# Designing an antibody Fv against a DUF6457 protein

The target is a DUF6457 domain-containing protein from Actinomycetes.

Target sequence: MSTYPPGLDRWADELAPALGLSQADVPTEVLLDVTRDVAHAVLRPAGPITTYLIGLAVANGMSVEDAAARVHELVKAKEAG

Starting Fv, numbered sequentially along each chain: VH: EVQLQQSGPELVKPGASVKMSCKASGYTITDDDMHWVKQKPGQGLEWIGYIDPKTDKTKYNEKFKGKATLTSDKSSSTAYMELSSLTSEDSAVYYCARDDLFDYWGQGTLVTVSA VL: DIVMTQSPATLSVTPGDRVSLSCRASQSISNYLHWYRQKSHESPRLLIKYASTLESGIPSRFSGSGSGSDFTLSINSVEPEDVGVYYCQNAYTSKGTFGSGTKLEIK

Backbone model:
Amino acid sequence: MSTYPPGLDRWADELAPALGLSQADVPTEVLLDVTRDVAHAVLRPAGPITTYLIGLAVANGMSVEDAAARVHELVKAKEAG
Amino acid sequence: EVQLQQSGPELVKPGASVKMSCKASGYTITDDDMHWVKQKPGQGLEWIGYIDPKTDKTKYNEKFKGKATLTSDKSSSTAYMELSSLTSEDSAVYYCARDDLFDYWGQGTLVTVSA
Amino acid sequence: DIVMTQSPATLSVTPGDRVSLSCRASQSISNYLHWYRQKSHESPRLLIKYASTLESGIPSRFSGSGSGSDFTLSINSVEPEDVGVYYCQNAYTSKGTFGSGTKLEIK
């Protein structure tokens, strides 16, 4: 059972080829979690910026899990301070 | 169809606590934050805080820290707000509202604090 | 916290008038500003999201404009059903504070 709207996966399946990308697994839930976390701790519009930067980090060889973890750690630091 | 159904009116004495509910239907409660808003009679809207039912994280308006406590029960699709140490200043209608758009609102819960 | 300042506090009009309601944020909030109307004895209702996007089901006589720190809600021909209190809300931060409201009434 998906914990997010199934239309997001269908959208990703449409968008990826339009951008010249393979039908590789999109880490939808990870990106949604990071977006929600950043919107709460930083600013509502910070979500799109964060996911873009994660994309750049992943393209340069970082795993999406490592990139997300680094974002979550920064968010924790902001909430703690 | 999205609906937020709030619990009924409360008549309570100063110093007591009250816990009210907001039951969500027509969507999955963990998809969106649930916000709470205070409105004293004849006055404007005052944001209290939110709860993220997926993580139980909360954020409060500084004025309501120590006054309001937000919780949720995702198995019953219900968000709760408890108000403590009630005074006449807490007499108001309290609304729940969904998401950062506040696109759906509950009908409000009237709290009357009377000696 | 971001302070939202609305003016005027009360606006008395005749049906058919064009009206404008002002909302100013204490810092730039881009277009992350929502408008609500609350009729007497009802819950507030979302009218305009992101400063200028009309919510589904809201009559086209309503419009919103502005960006940054100055925002305007306009009604191009007021109808009697438009009476109520109009609130703007900061949607830029997760602490979504409201303005004090503008009461619209018919003379």

Every structure and effect on binding described here is a computer model's prediction, not a measurement.

## The light loops and their heavy-chain neighbors

The first step makes heavy Y50V + light Y32R, in CDR-H2 and CDR-L1. The starting design has no reliable pose, so neither tyrosine has a known partner. The pair is predicted to be harmful. Two aromatic surfaces are gone, but the pose remains uncertain and offers no explanation.

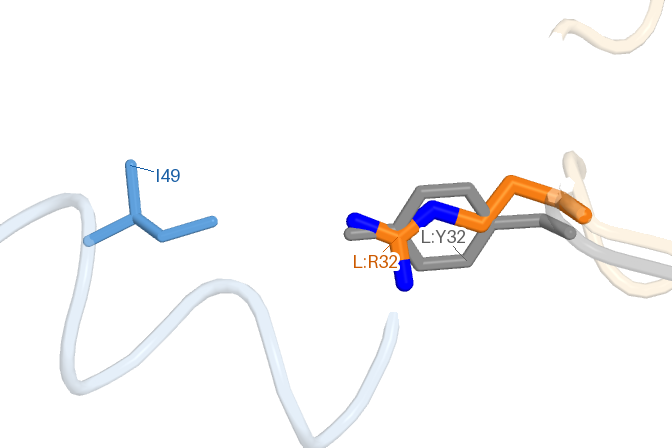
Light Y32R near target I49, with the old binder laid onto the new pose; old side chains are gray, new ones orange and target residues blue. Throughout, dashed lines are the polar contacts of just the one model drawn; some don't hold up in repeat predictions, and the text doesn't count them.

Next, light A91L + Y92K enlarges one CDR-L3 residue and puts a charge on its neighbor, neither with established contacts. This is predicted to be harmful relative to the start, and the binder still has no clear placement.

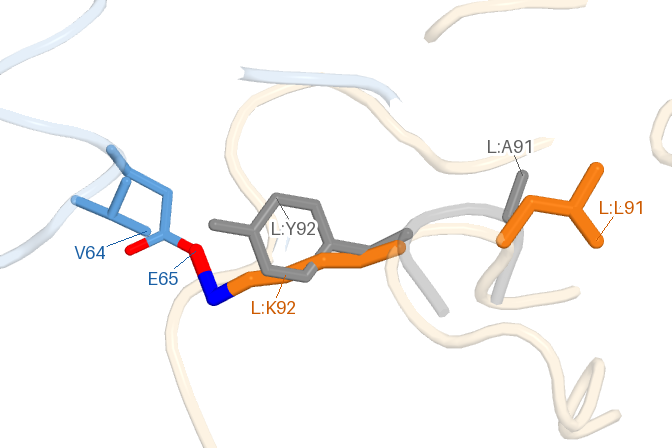
Light A91L + Y92K near target V64 and E65, with the old binder laid onto the new pose.

Heavy D100W + light S94W replaces a small polar residue, of unknown contacts, in each chain's third loop. The prediction is harmful. Added aromatic bulk alone does not settle the pose.

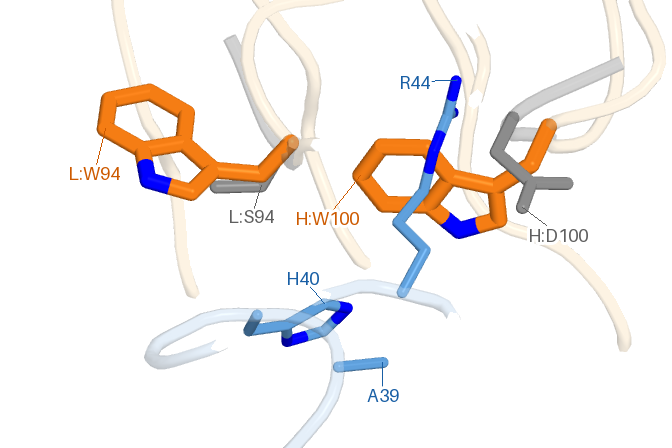
Heavy D100W + light S94W with target A39, H40 and R44.

Light T93V swaps a hydroxyl for a methyl at another CDR-L3 position with no defined partner. Even this conservative change is predicted to be harmful, for reasons the unresolved complex cannot show.

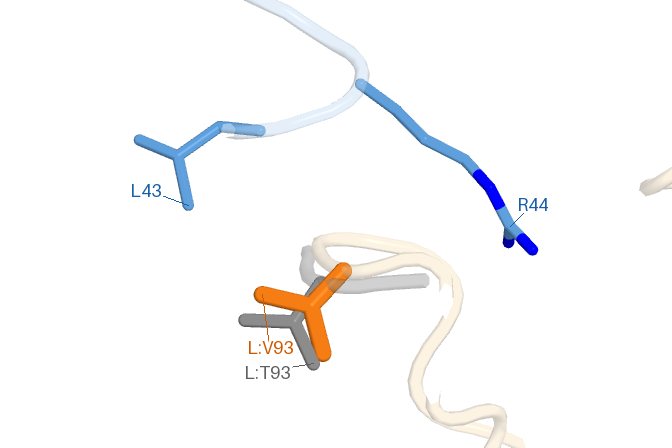
Light T93V with target L43 and R44.

Heavy Y50K + light S94I revisits two positions whose contacts are unknown, offering a flexible cation and a branched hydrophobe. Together they are predicted to be harmful, and no dependable interface appears.

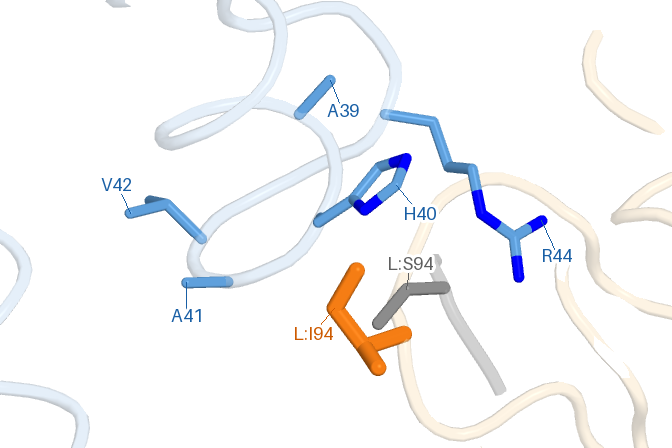
Light S94I with target A39, H40, A41, V42 and R44.

Light Y32D + S94G trades a ring for an acid and removes the serine side chain, again with no known contacts at stake. The combination is predicted to be harmful. Its pose is uncertain too, and the starting design remains the running best.

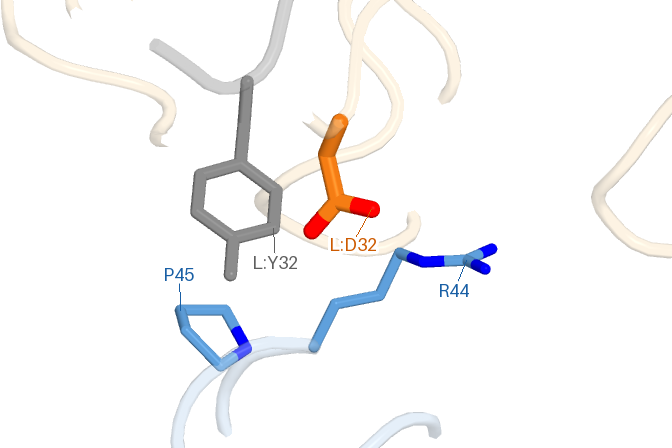
Light Y32D with target R44 and P45.

## CDR-H1, CDR-H2 and the light loops

Heavy D31A + Y50W removes a charge from CDR-H1 and enlarges a CDR-H2 ring, neither residue having an assigned partner. This step is predicted to be helpful and becomes the running best.

A credible pose now emerges. The backbone of heavy A31 hydrogen-bonds to target R36, and heavy W50 lies against target H40. The broad indole may support the histidine better than tyrosine, valine or lysine can, although the two changes share the credit.

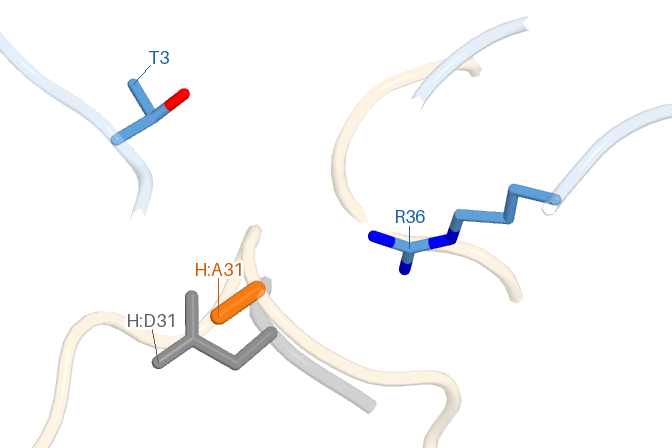
Heavy D31A with target T3 and R36.

The next step is heavy D33Y + light A91N. Heavy D33 forms salt bridges with target R36 and R44, and both hydrogen-bonds to and rests against target H40. Light A91 only grazes target R44. The pair is predicted to be harmful, and the pose becomes unreliable. Losing an acid between two arginines is a plausible cause, though the asparagine may contribute.

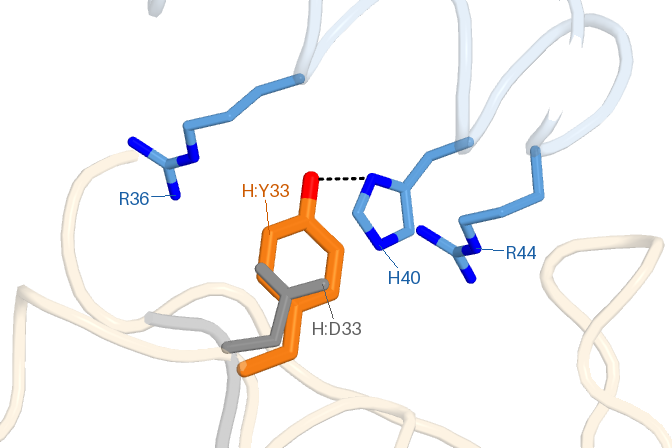
Heavy D33Y with target R36, H40 and R44.

Light Y32L, made alone, replaces a ring that rests on target P45. It is predicted to be harmful, leaving no trustworthy pose. Aromatic faces stack well on proline, so hydrophobicity alone is probably insufficient here. The earlier arginine and aspartate variants also lacked the ring.

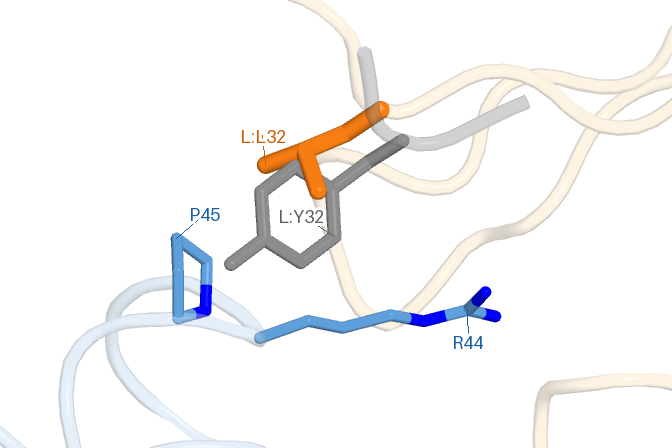
Light Y32L with target R44 and P45.

Heavy D33G + light S94G removes two side chains: the acid that bridges the target arginines, and a serine that sits against target H40 and hydrogen-bonds to its backbone. The prediction is harmful, with the placement again in doubt. Either loss could be responsible, and glycine may also loosen the loops.

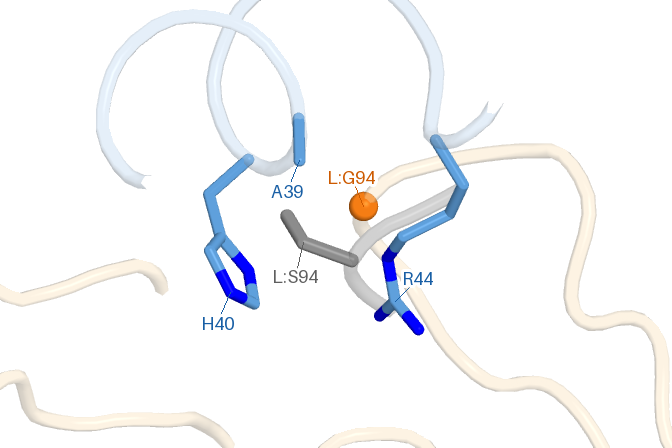
Light S94G with target A39, H40 and R44.

In heavy D52W + light A91S, the aspartate being replaced contacts target R36 and H40 and forms a salt bridge with R36, while the alanine just brushes target R44. The pair is predicted to be helpful and is carried forward.

Heavy W52 spreads across target D33, R36 and H40, along one face of a helix, and light S91 makes a backbone hydrogen bond to target R44. Heavy D32 and D99 gain salt bridges to target R36. Meanwhile, heavy T30 and D32 lose their backbone hydrogen bonds to that arginine, and heavy D33 loses its bridge to target R44. Broader packing may pay off because other acids take over the charge pairing, but neither change is tested alone.

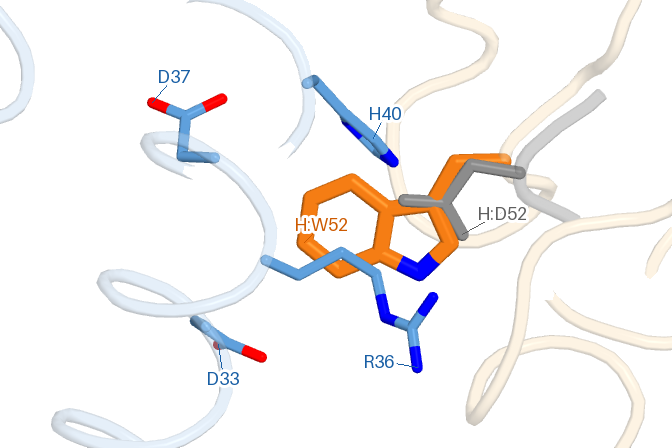
Heavy D52W with target D33, R36, D37 and H40.

Heavy T28D + K57R alters a threonine that lightly touches target S2 and T3, and a lysine that forms salt bridges with target D37 and E79. This is predicted to be harmful, and the pose loses definition. Arginine keeps the charge but may fit the acids less well, or aspartate may be unsuited to the target's N-terminal loop.

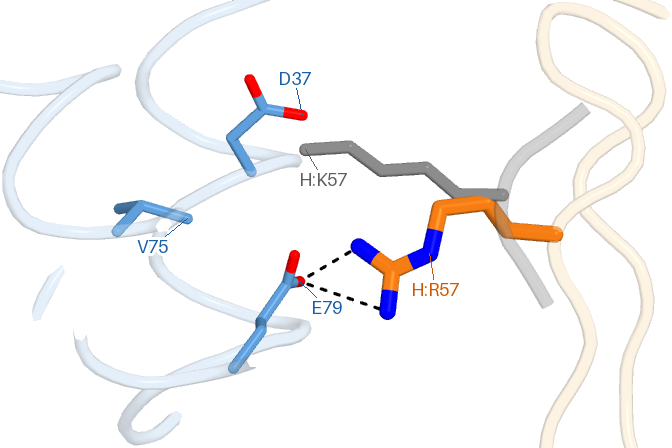
Heavy K57R with target D37, V75 and E79.

Heavy D33E + light S91E puts glutamate at two sites. Heavy D33 nestles against target R36 and H40, with a salt bridge to the first and a hydrogen bond to the second; light S91 bonds through its backbone to target R44. The step is predicted to be very harmful, and no reliable pose survives.

Charge alone is evidently not enough. Heavy position 33 may need aspartate's exact reach, and light position 91 may have little room, consistent with the leucine and asparagine results. All these variants came in pairs, so both readings are tentative.

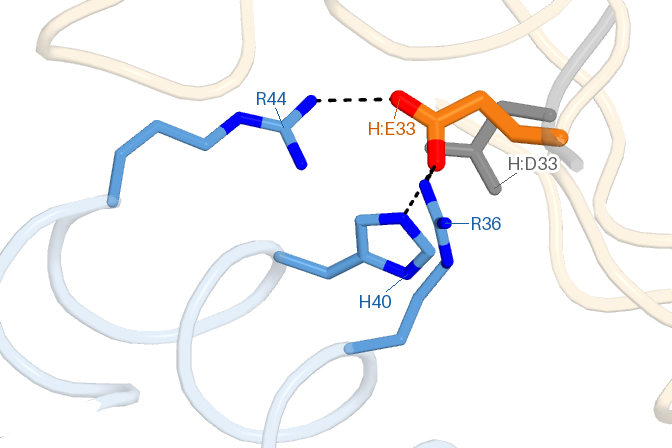
Heavy D33E with target R36, H40 and R44.

## The first loops and the base of CDR-L3

Light S30M + G96A changes a CDR-L1 and a CDR-L3 residue, neither in consistent contact with the target. The pair is predicted to be helpful and joins the running best. Light M30 reaches target P45, plausibly adding nonpolar cover beside light Y32. Light A96 still makes no lasting contact, so any contribution is probably indirect, perhaps a stiffer loop.

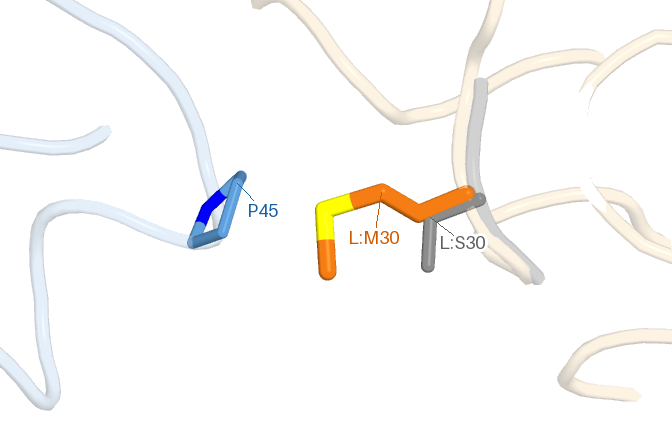
Light S30M with target P45.

Heavy D32L alone replaces a CDR-H1 acid that forms a salt bridge with target R36. The change is predicted to be helpful and is kept. Leucine only skims the arginine, so the contacts do not explain the gain. With heavy D33 and D99 already pairing with target R36, another acid may have been dispensable and costly to desolvate.

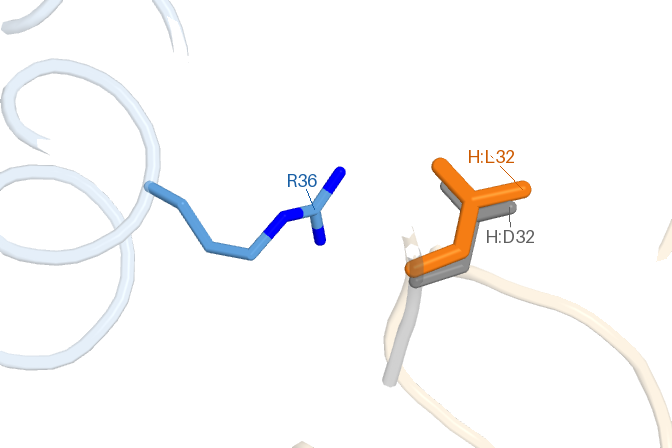
Heavy D32L with target R36.

Heavy T28I + I29F changes a threonine that now lies against target T3 and an isoleucine with no persistent target contact. This step is predicted to be helpful and is retained. Heavy I28 extends over target T3, Y4 and P5, suggesting that this loop prefers a nonpolar partner, which also fits the aspartate result. Heavy F29 makes no stable contact with the target, though it might help shape CDR-H1.

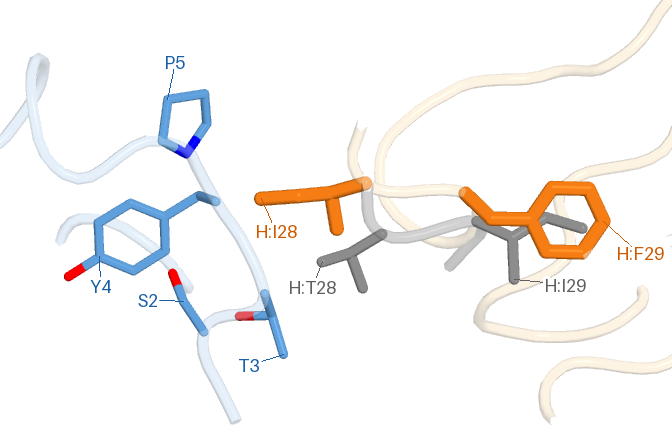
Heavy T28I + I29F with target S2, T3, Y4 and P5.

## What the target wants

The best design overall carries heavy T28I + I29F + D31A + D32L + Y50W + D52W and light S30M + A91S + G96A. It is predicted to bind far better than the start, with a confidently modelled interface.

Final Fv: VH: EVQLQQSGPELVKPGASVKMSCKASGYIFTALDMHWVKQKPGQGLEWIGWIWPKTDKTKYNEKFKGKATLTSDKSSSTAYMELSSLTSEDSAVYYCARDDLFDYWGQGTLVTVSA VL: DIVMTQSPATLSVTPGDRVSLSCRASQSIMNYLHWYRQKSHESPRLLIKYASTLESGIPSRFSGSGSGSDFTLSINSVEPEDVGVYYCQNSYTSKATFGSGTKLEIK

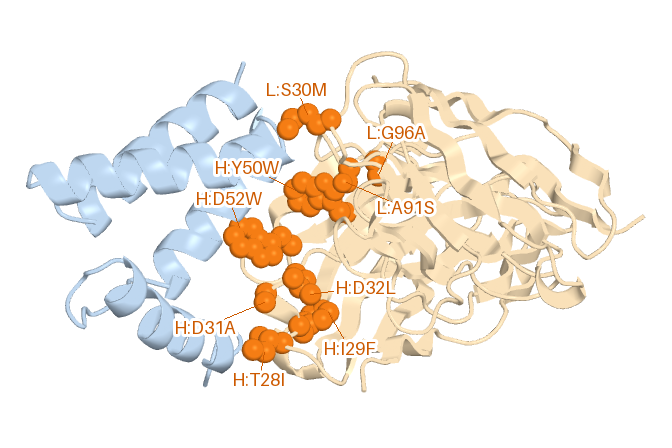
The final complex, with the target pale blue, the binder pale orange and side chains that differ from the start as orange spheres.

The predictions favor a binder centered on target R36 and H40. Heavy D33 engages both, heavy D99 pairs with the arginine, and tryptophans at heavy 50 and 52 cover the histidine. Heavy A31 holds target R36 through its backbone, while light S94 and heavy K59 hydrogen-bond to the backbone of target H40.

Complementary charges surround this center: heavy K54 meets target E29 and D33, heavy K57 meets target D37 and E79, and heavy D100 meets target R44. A small serine at light 91 allows a backbone bond to that same arginine.

At the edges, the predictions favor aromatic and nonpolar surfaces. Light M30, Y32 and Y92 gather around target P45, with Y92 also contacting target L43 and bonding backbone to backbone with R44. Heavy I28 covers the target's N-terminal loop.

The predictions argue against losing the ring at light 32 or adding acids simply because an arginine is near; leucine is preferred at heavy 32. Less certainly, since the evidence comes from paired changes, they discourage replacing heavy D33, heavy K57 or light S94, putting an acid at heavy 28, or enlarging light 91 beyond serine.